# Side-chain swaps in an antibody Fv against a DUF6471 domain

The target was a DUF6471 domain-containing protein from Alteromonadaceae.

Target sequence: MDRNQWRMAVQRIVRSEMSIRGVKYQGLSDRLAEVGIDQTADNLRNKVNKGILGADLLLQILFVLNARALSVETIASVLDEHE

Starting Fv, with heavy (H:) and light (L:) chains each numbered sequentially: VH: QVQLVQSGAEVKKPGSSVKVSCKASGGTSGAYLISWVRQAPGQGLEWMGWILTYSGLTNYAQKFQGRVIITADESSNTAYMELNSLKSEDTAVYYCAKLAIVKDSDGSKVSTNAFGIWGQGTMVTVSS VL: DIVLTQTPLSLPVSLGDQASISCRSSQSLLDSKGNNLLHWYLQKPGQSPKLLIYKASNRFSGVPDRFSGSGSGTDFTLKISRVEAEDLGVYFCSQNLQFLTSTFGAGTKLELK

All structures and binding outcomes described here were predicted rather than measured.

## 1. Positions H:55, H:113 and L:100

The first step, H:p.Ser55Arg + H:p.Asn113Ser + L:p.Leu100Val, made the Fv far less likely to bind, by the model. H:Ser55 had rested against the target's Asn66 (target residues carry no prefix), L:Leu100 against Val35, and H:Asn113 had grazed Gly36. The variant could not be placed reliably, so no single swap could be blamed. The starting design remained the current lead.

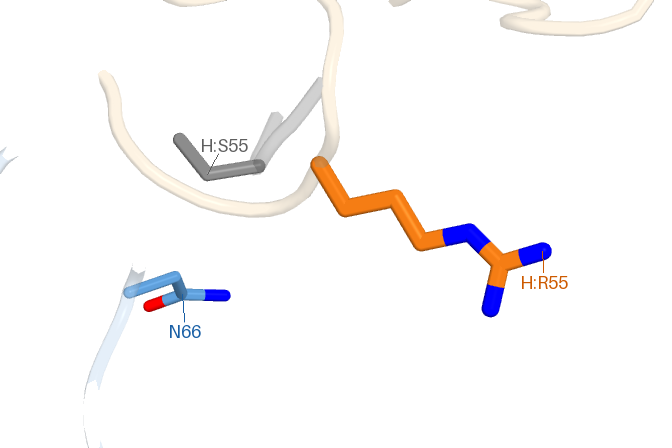
H:p.Ser55Arg near Asn66, with the old side chain in gray, the new one in orange and target residues in blue. Throughout, dashed lines are the polar contacts of just the one model drawn; only those that persist from model to model count as bonds in the text.

## 2. Positions H:28, H:31 and H:101

With H:p.Thr28His + H:p.Ala31Arg + H:p.Ile101Phe, the model judged binding less likely, and the swaps were dropped. H:Thr28 had brushed Asp30, H:Ala31 had brushed Arg31 and Glu34, and H:Ile101 had packed against Ala33 and Glu34. No dependable pose emerged. Larger side chains may have crowded this target helix, or the new arginine may have been repelled by Arg31.

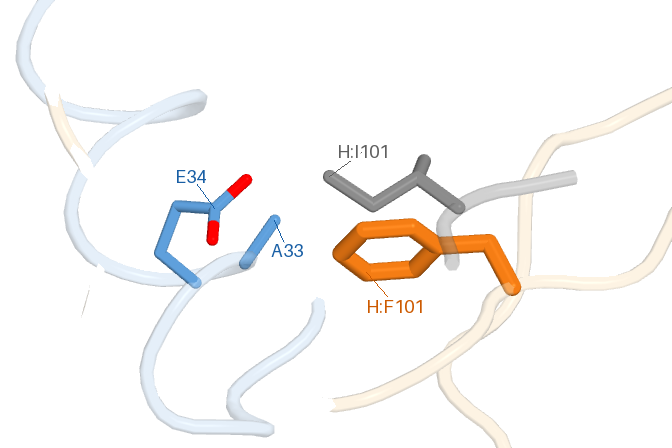
H:p.Ile101Phe beside target Ala33 and Glu34.

## 3. Position H:32

H:p.Tyr32Phe left the predicted chance of binding about the same and was not kept. The tyrosine had only skimmed Glu34, whereas phenylalanine packed against Arg31 and Glu34. Elsewhere, H:Ser111 gained a hydrogen bond to the Ala33 backbone and H:Val110 lost its packing with Asp38. The tyrosine hydroxyl thus appeared dispensable.

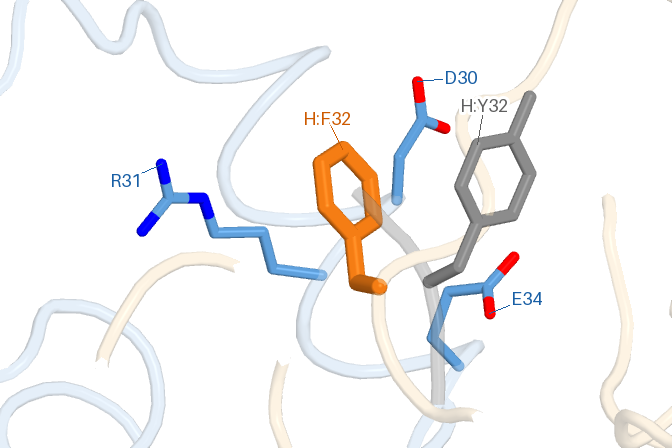
H:p.Tyr32Phe with target Asp30, Arg31 and Glu34.

## 4. Position H:33

The single swap H:p.Leu33Tyr was less likely to bind, by the model, and was set aside. This CDR-H1 leucine had made only marginal contact with Glu34, and the tyrosine variant had no trustworthy pose. A plausible reading was that the space beside Glu34 could not take a large aromatic ring.

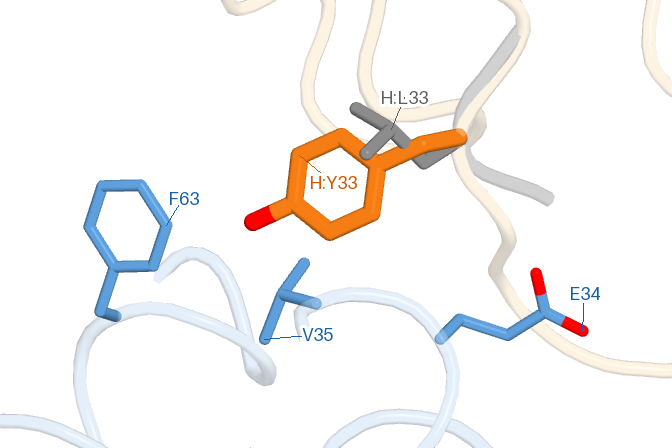
H:p.Leu33Tyr laid onto the earlier design's pose, with target Glu34, Val35 and Phe63.

## 5. Positions H:31, H:33 and H:111

Binding became far less likely in the model after H:p.Ala31Gln + H:p.Leu33Tyr + H:p.Ser111Tyr, so the current lead stood. H:Ser111, in CDR-H3, had lain against Gly36 and hydrogen-bonded through its own backbone to Asp38. No credible complex was predicted for the variant. Tyrosine at H:33 had already been unfavorable alone, and added bulk at H:31 or H:111 may have deepened the loss.

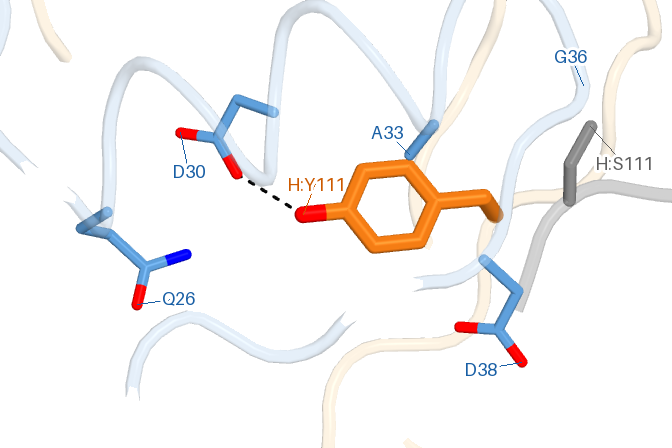
H:p.Ser111Tyr with target Gln26, Asp30, Ala33, Gly36 and Asp38.

## 6. Positions H:108, H:111 and L:99

The model rated H:p.Ser108His + H:p.Ser111Gln + L:p.Phe99Arg less likely to bind, and it was discarded. L:Phe99 had packed against Phe63, but arginine found no stable partner, and H:His108 lost the serine's faint touch on Thr40. H:Gln111 stayed on Gly36, trading the bond to Asp38 for one to the Glu34 backbone.

The pose shifted: H:Tyr32 gained packing on Arg31 and Glu34 and a backbone hydrogen bond to the latter, while H:Val110 left Asp38 and L:Leu100 left Val35. Putting a charge against a hydrophobic patch probably contributed to the loss.

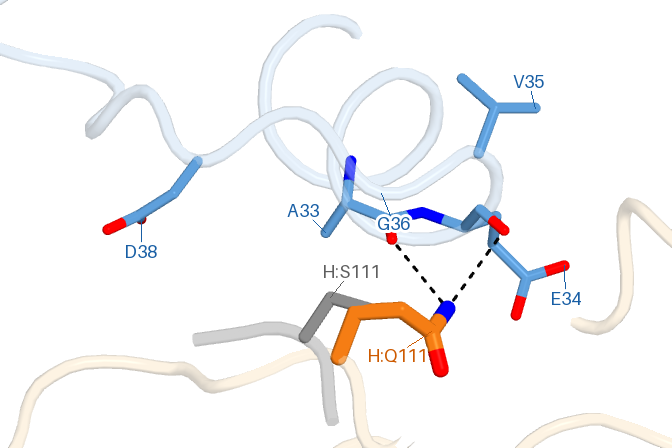
H:p.Ser111Gln with target Ala33 to Gly36 and Asp38.

## 7. Positions H:28, H:31 and H:98

H:p.Thr28Arg + H:p.Ala31Asn + H:p.Lys98His also lowered the modelled likelihood of binding and was not adopted. H:Lys98 had formed a salt bridge with Glu34, whereas the other replaced residues had only brushed the target. The variant's pose was too uncertain to read. Histidine, shorter and mostly uncharged, would be a poor substitute in that bridge, although its effect was not isolated.

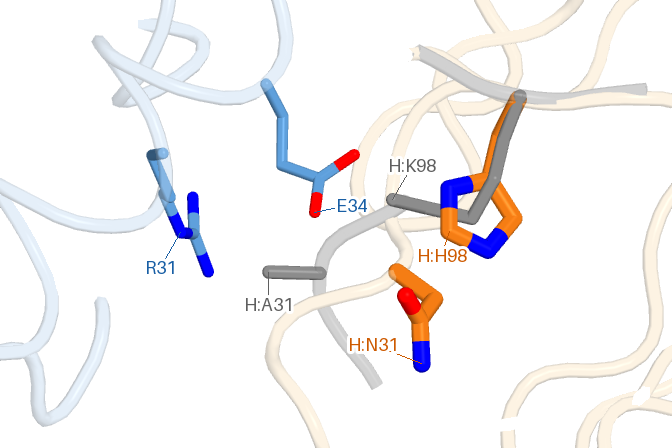
H:p.Ala31Asn + H:p.Lys98His laid onto the earlier design's pose, with target Arg31 and Glu34.

## 8. Position H:33

H:p.Leu33Asn made the Fv more likely to bind, by the model, and this variant became the current lead. Where leucine had scarcely reached Glu34, asparagine packed against Glu34 and Val35. Its backbone hydrogen-bonded to Glu34, and its side chain bonded to that residue's backbone. A more compact residue apparently let CDR-H1 settle against the end of the helix.

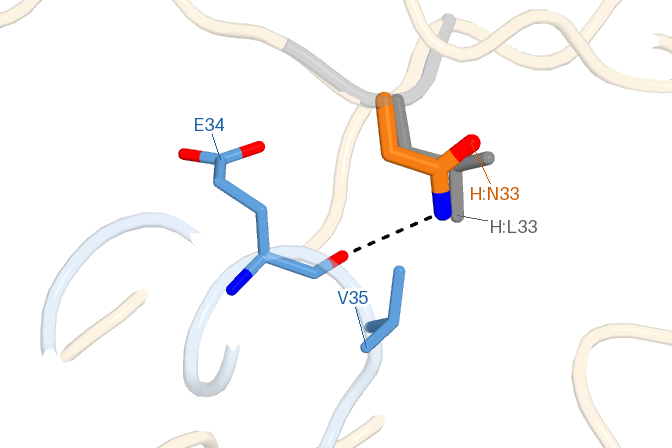
H:p.Leu33Asn beside target Glu34 and Val35.

## 9. Position H:99

After H:p.Leu99Tyr, the model found binding about as likely as before, and the current lead was retained. The CDR-H3 leucine had packed against Val35, while tyrosine only skimmed Glu34, Val35 and Gly36. The ring was accommodated but did not seem to seat firmly in this background.

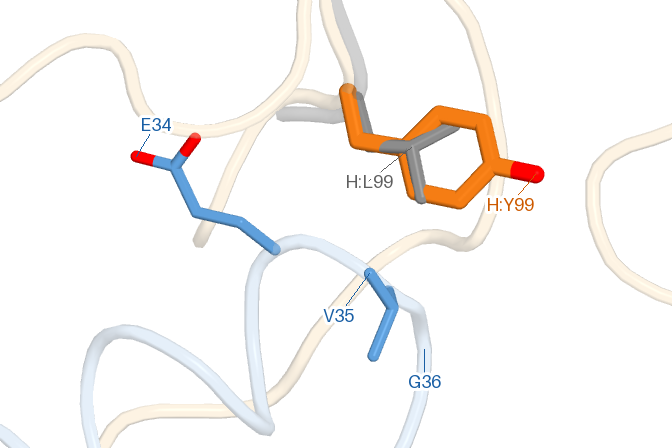
H:p.Leu99Tyr with target Glu34, Val35 and Gly36.

## 10. Positions H:33, H:108 and H:110

H:p.Asn33Pro + H:p.Ser108Asn + H:p.Val110Ile scarcely altered the predicted likelihood of binding and was not carried forward. Proline kept the packing on Glu34 and Val35 but lost the hydrogen bonds. H:Asn108 reached Thr40, H:Ile110 packed more closely on Asp38, H:Ile101 gained contact with Glu34, and L:Lys55 formed a salt bridge with Asp38. Either these gains offset the lost bonds, or a compact fit at H:33 mattered more than hydrogen bonding.

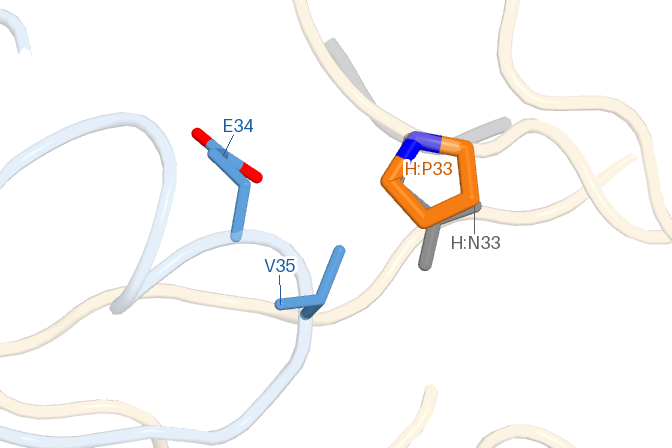
H:p.Asn33Pro beside target Glu34 and Val35.

## 11. Positions H:99, H:106 and L:102

The combination H:p.Leu99Tyr + H:p.Asp106Ser + L:p.Ser102Thr was more likely to bind in the model and replaced the current lead. This time H:Tyr99 packed against Val35 and Gly36, and H:Ser111 gained packing on Ala33. Neither H:106 nor L:102 contacted the target steadily, before or after. Since tyrosine alone had been neutral, its partners may have helped indirectly, perhaps by adjusting the loops or removing a negative charge from an Fv facing an acidic surface.

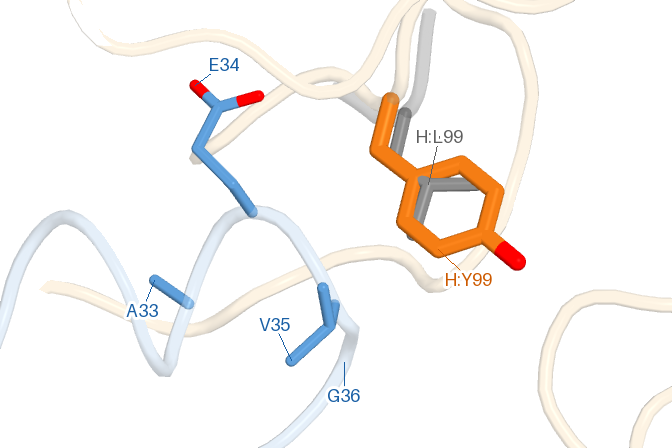
H:p.Leu99Tyr with target Ala33 to Gly36.

## 12. Positions H:31, H:33 and H:113

By the model, H:p.Ala31Ser + H:p.Asn33Ala + H:p.Asn113Gln was about as likely to bind as the current lead, which stayed. H:Ala33 kept its backbone bond and packing with Glu34 but gave up the side-chain bond and the contact with Val35. H:Ser31 packed against and hydrogen-bonded to Arg31, and H:Gln113 settled onto Gly36. Small size again seemed to suit H:33, though the other swaps may have compensated for its losses.

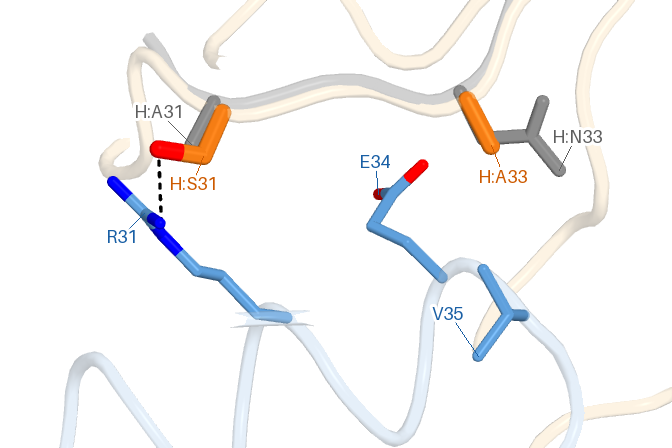
H:p.Asn33Ala + H:p.Ala31Ser with target Arg31, Glu34 and Val35.

## 13. Positions H:110, H:111 and L:55

H:p.Val110Ile + H:p.Ser111Ile + L:p.Lys55Asp left the Fv far less likely to bind, according to the model, and was rejected. H:Ser111 had packed against Ala33 and Gly36 and hydrogen-bonded to the Ala33 backbone and to Asp38. H:Val110 had rested on Asp38, which L:Lys55 had grazed. No reliable pose remained.

Because H:Ile110 had been tolerated in step 10, suspicion fell on the other swaps. Isoleucine at H:111 replaced a hydroxyl with branched bulk, and aspartate at L:55 put a like charge near Asp38.

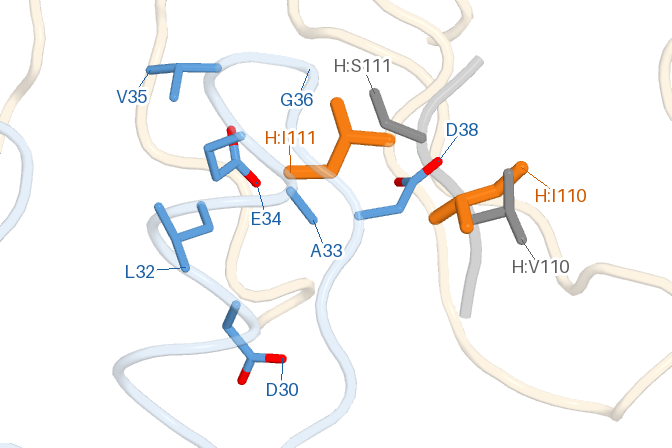
H:p.Ser111Ile + H:p.Val110Ile laid onto the earlier design's pose, with target Asp30, Leu32 to Gly36 and Asp38.

## 14. Positions H:33, H:99 and L:102

Restoring starting residues through H:p.Asn33Leu + H:p.Tyr99Leu + L:p.Thr102Ser made binding less likely in the model, so the current lead held. Both leucines only skimmed the target, and the hydrogen bonds from H:33 disappeared. H:Ser111 lost its packing on Ala33 and L:Phe99 its packing on Val35, while L:102 remained out of contact. The fit around Val35 appeared to have loosened, and the retained H:Ser106 was not enough to preserve the earlier gains.

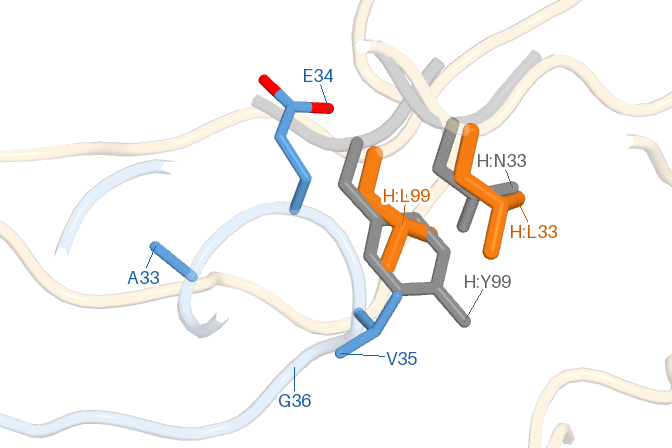
H:p.Tyr99Leu + H:p.Asn33Leu with target Ala33 to Gly36.

## 15. Positions H:30, L:97 and L:101

With H:p.Gly30Ser + L:p.Leu97Ile + L:p.Thr101Gln, the Fv was more likely to bind, by the model, and the variant became the current lead. None of these positions touched the target steadily in either design, so the contacts did not explain the gain. An effect on the shape or flexibility of CDR-H1 or CDR-L3 was possible.

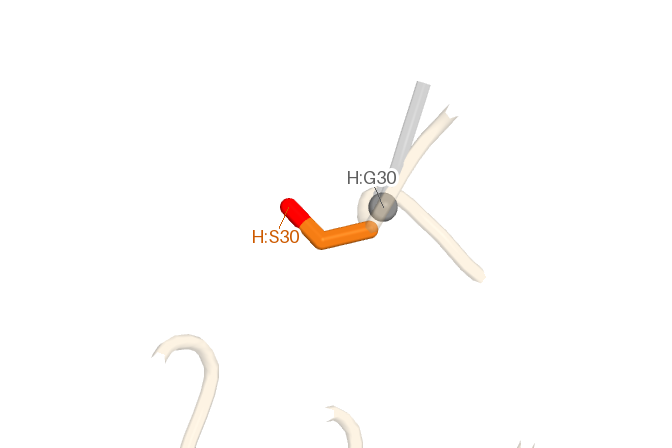
H:p.Gly30Ser, with no target residue close enough to be drawn.

## 16. Positions H:57, H:111 and L:99

The model considered H:p.Leu57Pro + H:p.Ser111Asn + L:p.Phe99Leu far less likely to bind, and it was abandoned. H:Pro57 still met Phe63, but L:Leu99 lost Phe63 and only brushed Val35. H:Asn111 kept the bond to the Ala33 backbone while losing its packing and the bond to Asp38.

The Fv shifted, with H:Trp50 arriving at Phe63 and H:Leu52 moving from Phe63 to Glu34 and Val64. H:Tyr54 left Val64 and H:Asn33 left Val35. The hydrophobic patch and the grip on the target loop seemed to have been disturbed together.

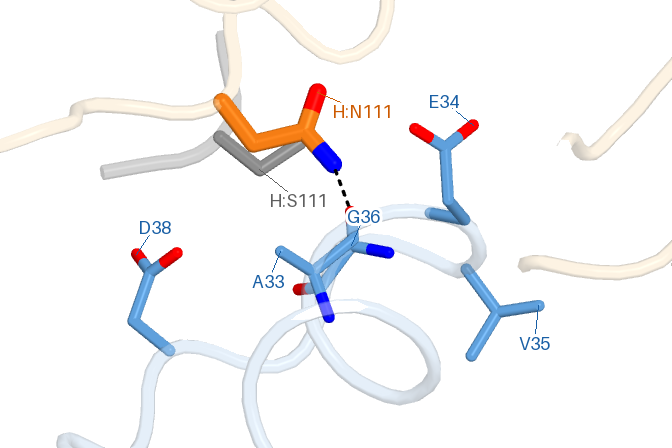
H:p.Ser111Asn with target Ala33 to Gly36 and Asp38.

## 17. Position H:99

On its own, H:p.Tyr99Leu made the Fv less likely to bind, by the model, and the tyrosine was kept. The ring had packed against Val35 and Gly36, whereas leucine only grazed Ala33 to Gly36, and H:Asn33 lost its contact with Val35. Tyrosine therefore contributed in this background despite being neutral in step 9, suggesting that its value depended on the rest of the Fv.

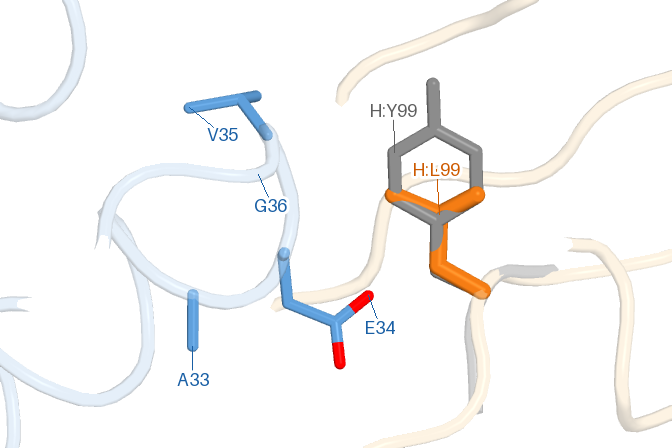
H:p.Tyr99Leu with target Ala33 to Gly36.

## The final design and what the target favors

The best design came from step 15 and carried H:p.Gly30Ser + H:p.Leu33Asn + H:p.Leu99Tyr + H:p.Asp106Ser + L:p.Leu97Ile + L:p.Thr101Gln + L:p.Ser102Thr. By the model it was far more likely to bind than the starting Fv, although confidence in its interface was only moderate.

Final sequences: VH: QVQLVQSGAEVKKPGSSVKVSCKASGGTSSAYNISWVRQAPGQGLEWMGWILTYSGLTNYAQKFQGRVIITADESSNTAYMELNSLKSEDTAVYYCAKYAIVKDSSGSKVSTNAFGIWGQGTMVTVSS VL: DIVLTQTPLSLPVSLGDQASISCRSSQSLLDSKGNNLLHWYLQKPGQSPKLLIYKASNRFSGVPDRFSGSGSGTDFTLKISRVEAEDLGVYFCSQNIQFLQTTFGAGTKLELK

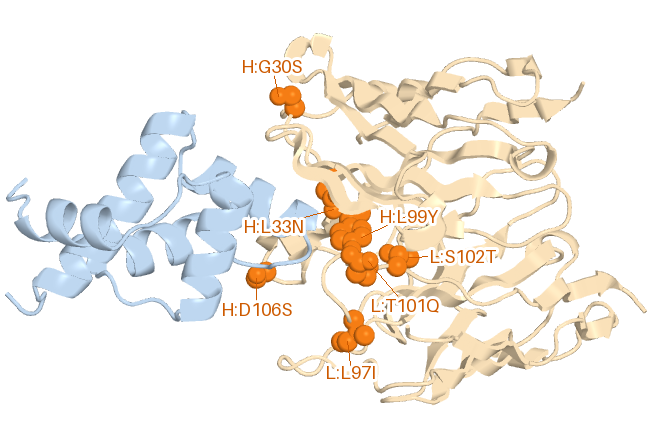
The final complex, with the target in pale blue, the binder in pale orange and side chains that differ from the start as orange spheres.

The predictions favored a close fit around Ala33 to Gly36, where a target helix runs into a loop. Single swaps supported a compact residue at H:33, with asparagine adding hydrogen bonds to Glu34, and, in the later background, tyrosine at H:99 over Val35 and Gly36. Serine seemed to suit H:111, beside Ala33, Gly36 and Asp38: every larger replacement fared worse, though always alongside other swaps.

Around this center, the favored designs kept hydrophobic or aromatic side chains at H:52, H:54, H:57, L:99 and L:100, covering Val35, Phe63 and Val64. They also kept H:Lys98 and H:Lys109 paired with Glu34 and Asp30, although neither bridge was tested alone.

The predictions argued most directly against leucine or tyrosine at H:33. On the weaker evidence of combined swaps, they also discouraged residues larger than serine at H:31 or H:111, loss of the aromatic ring at L:99, and loss of positive charge near Glu34 or Asp38.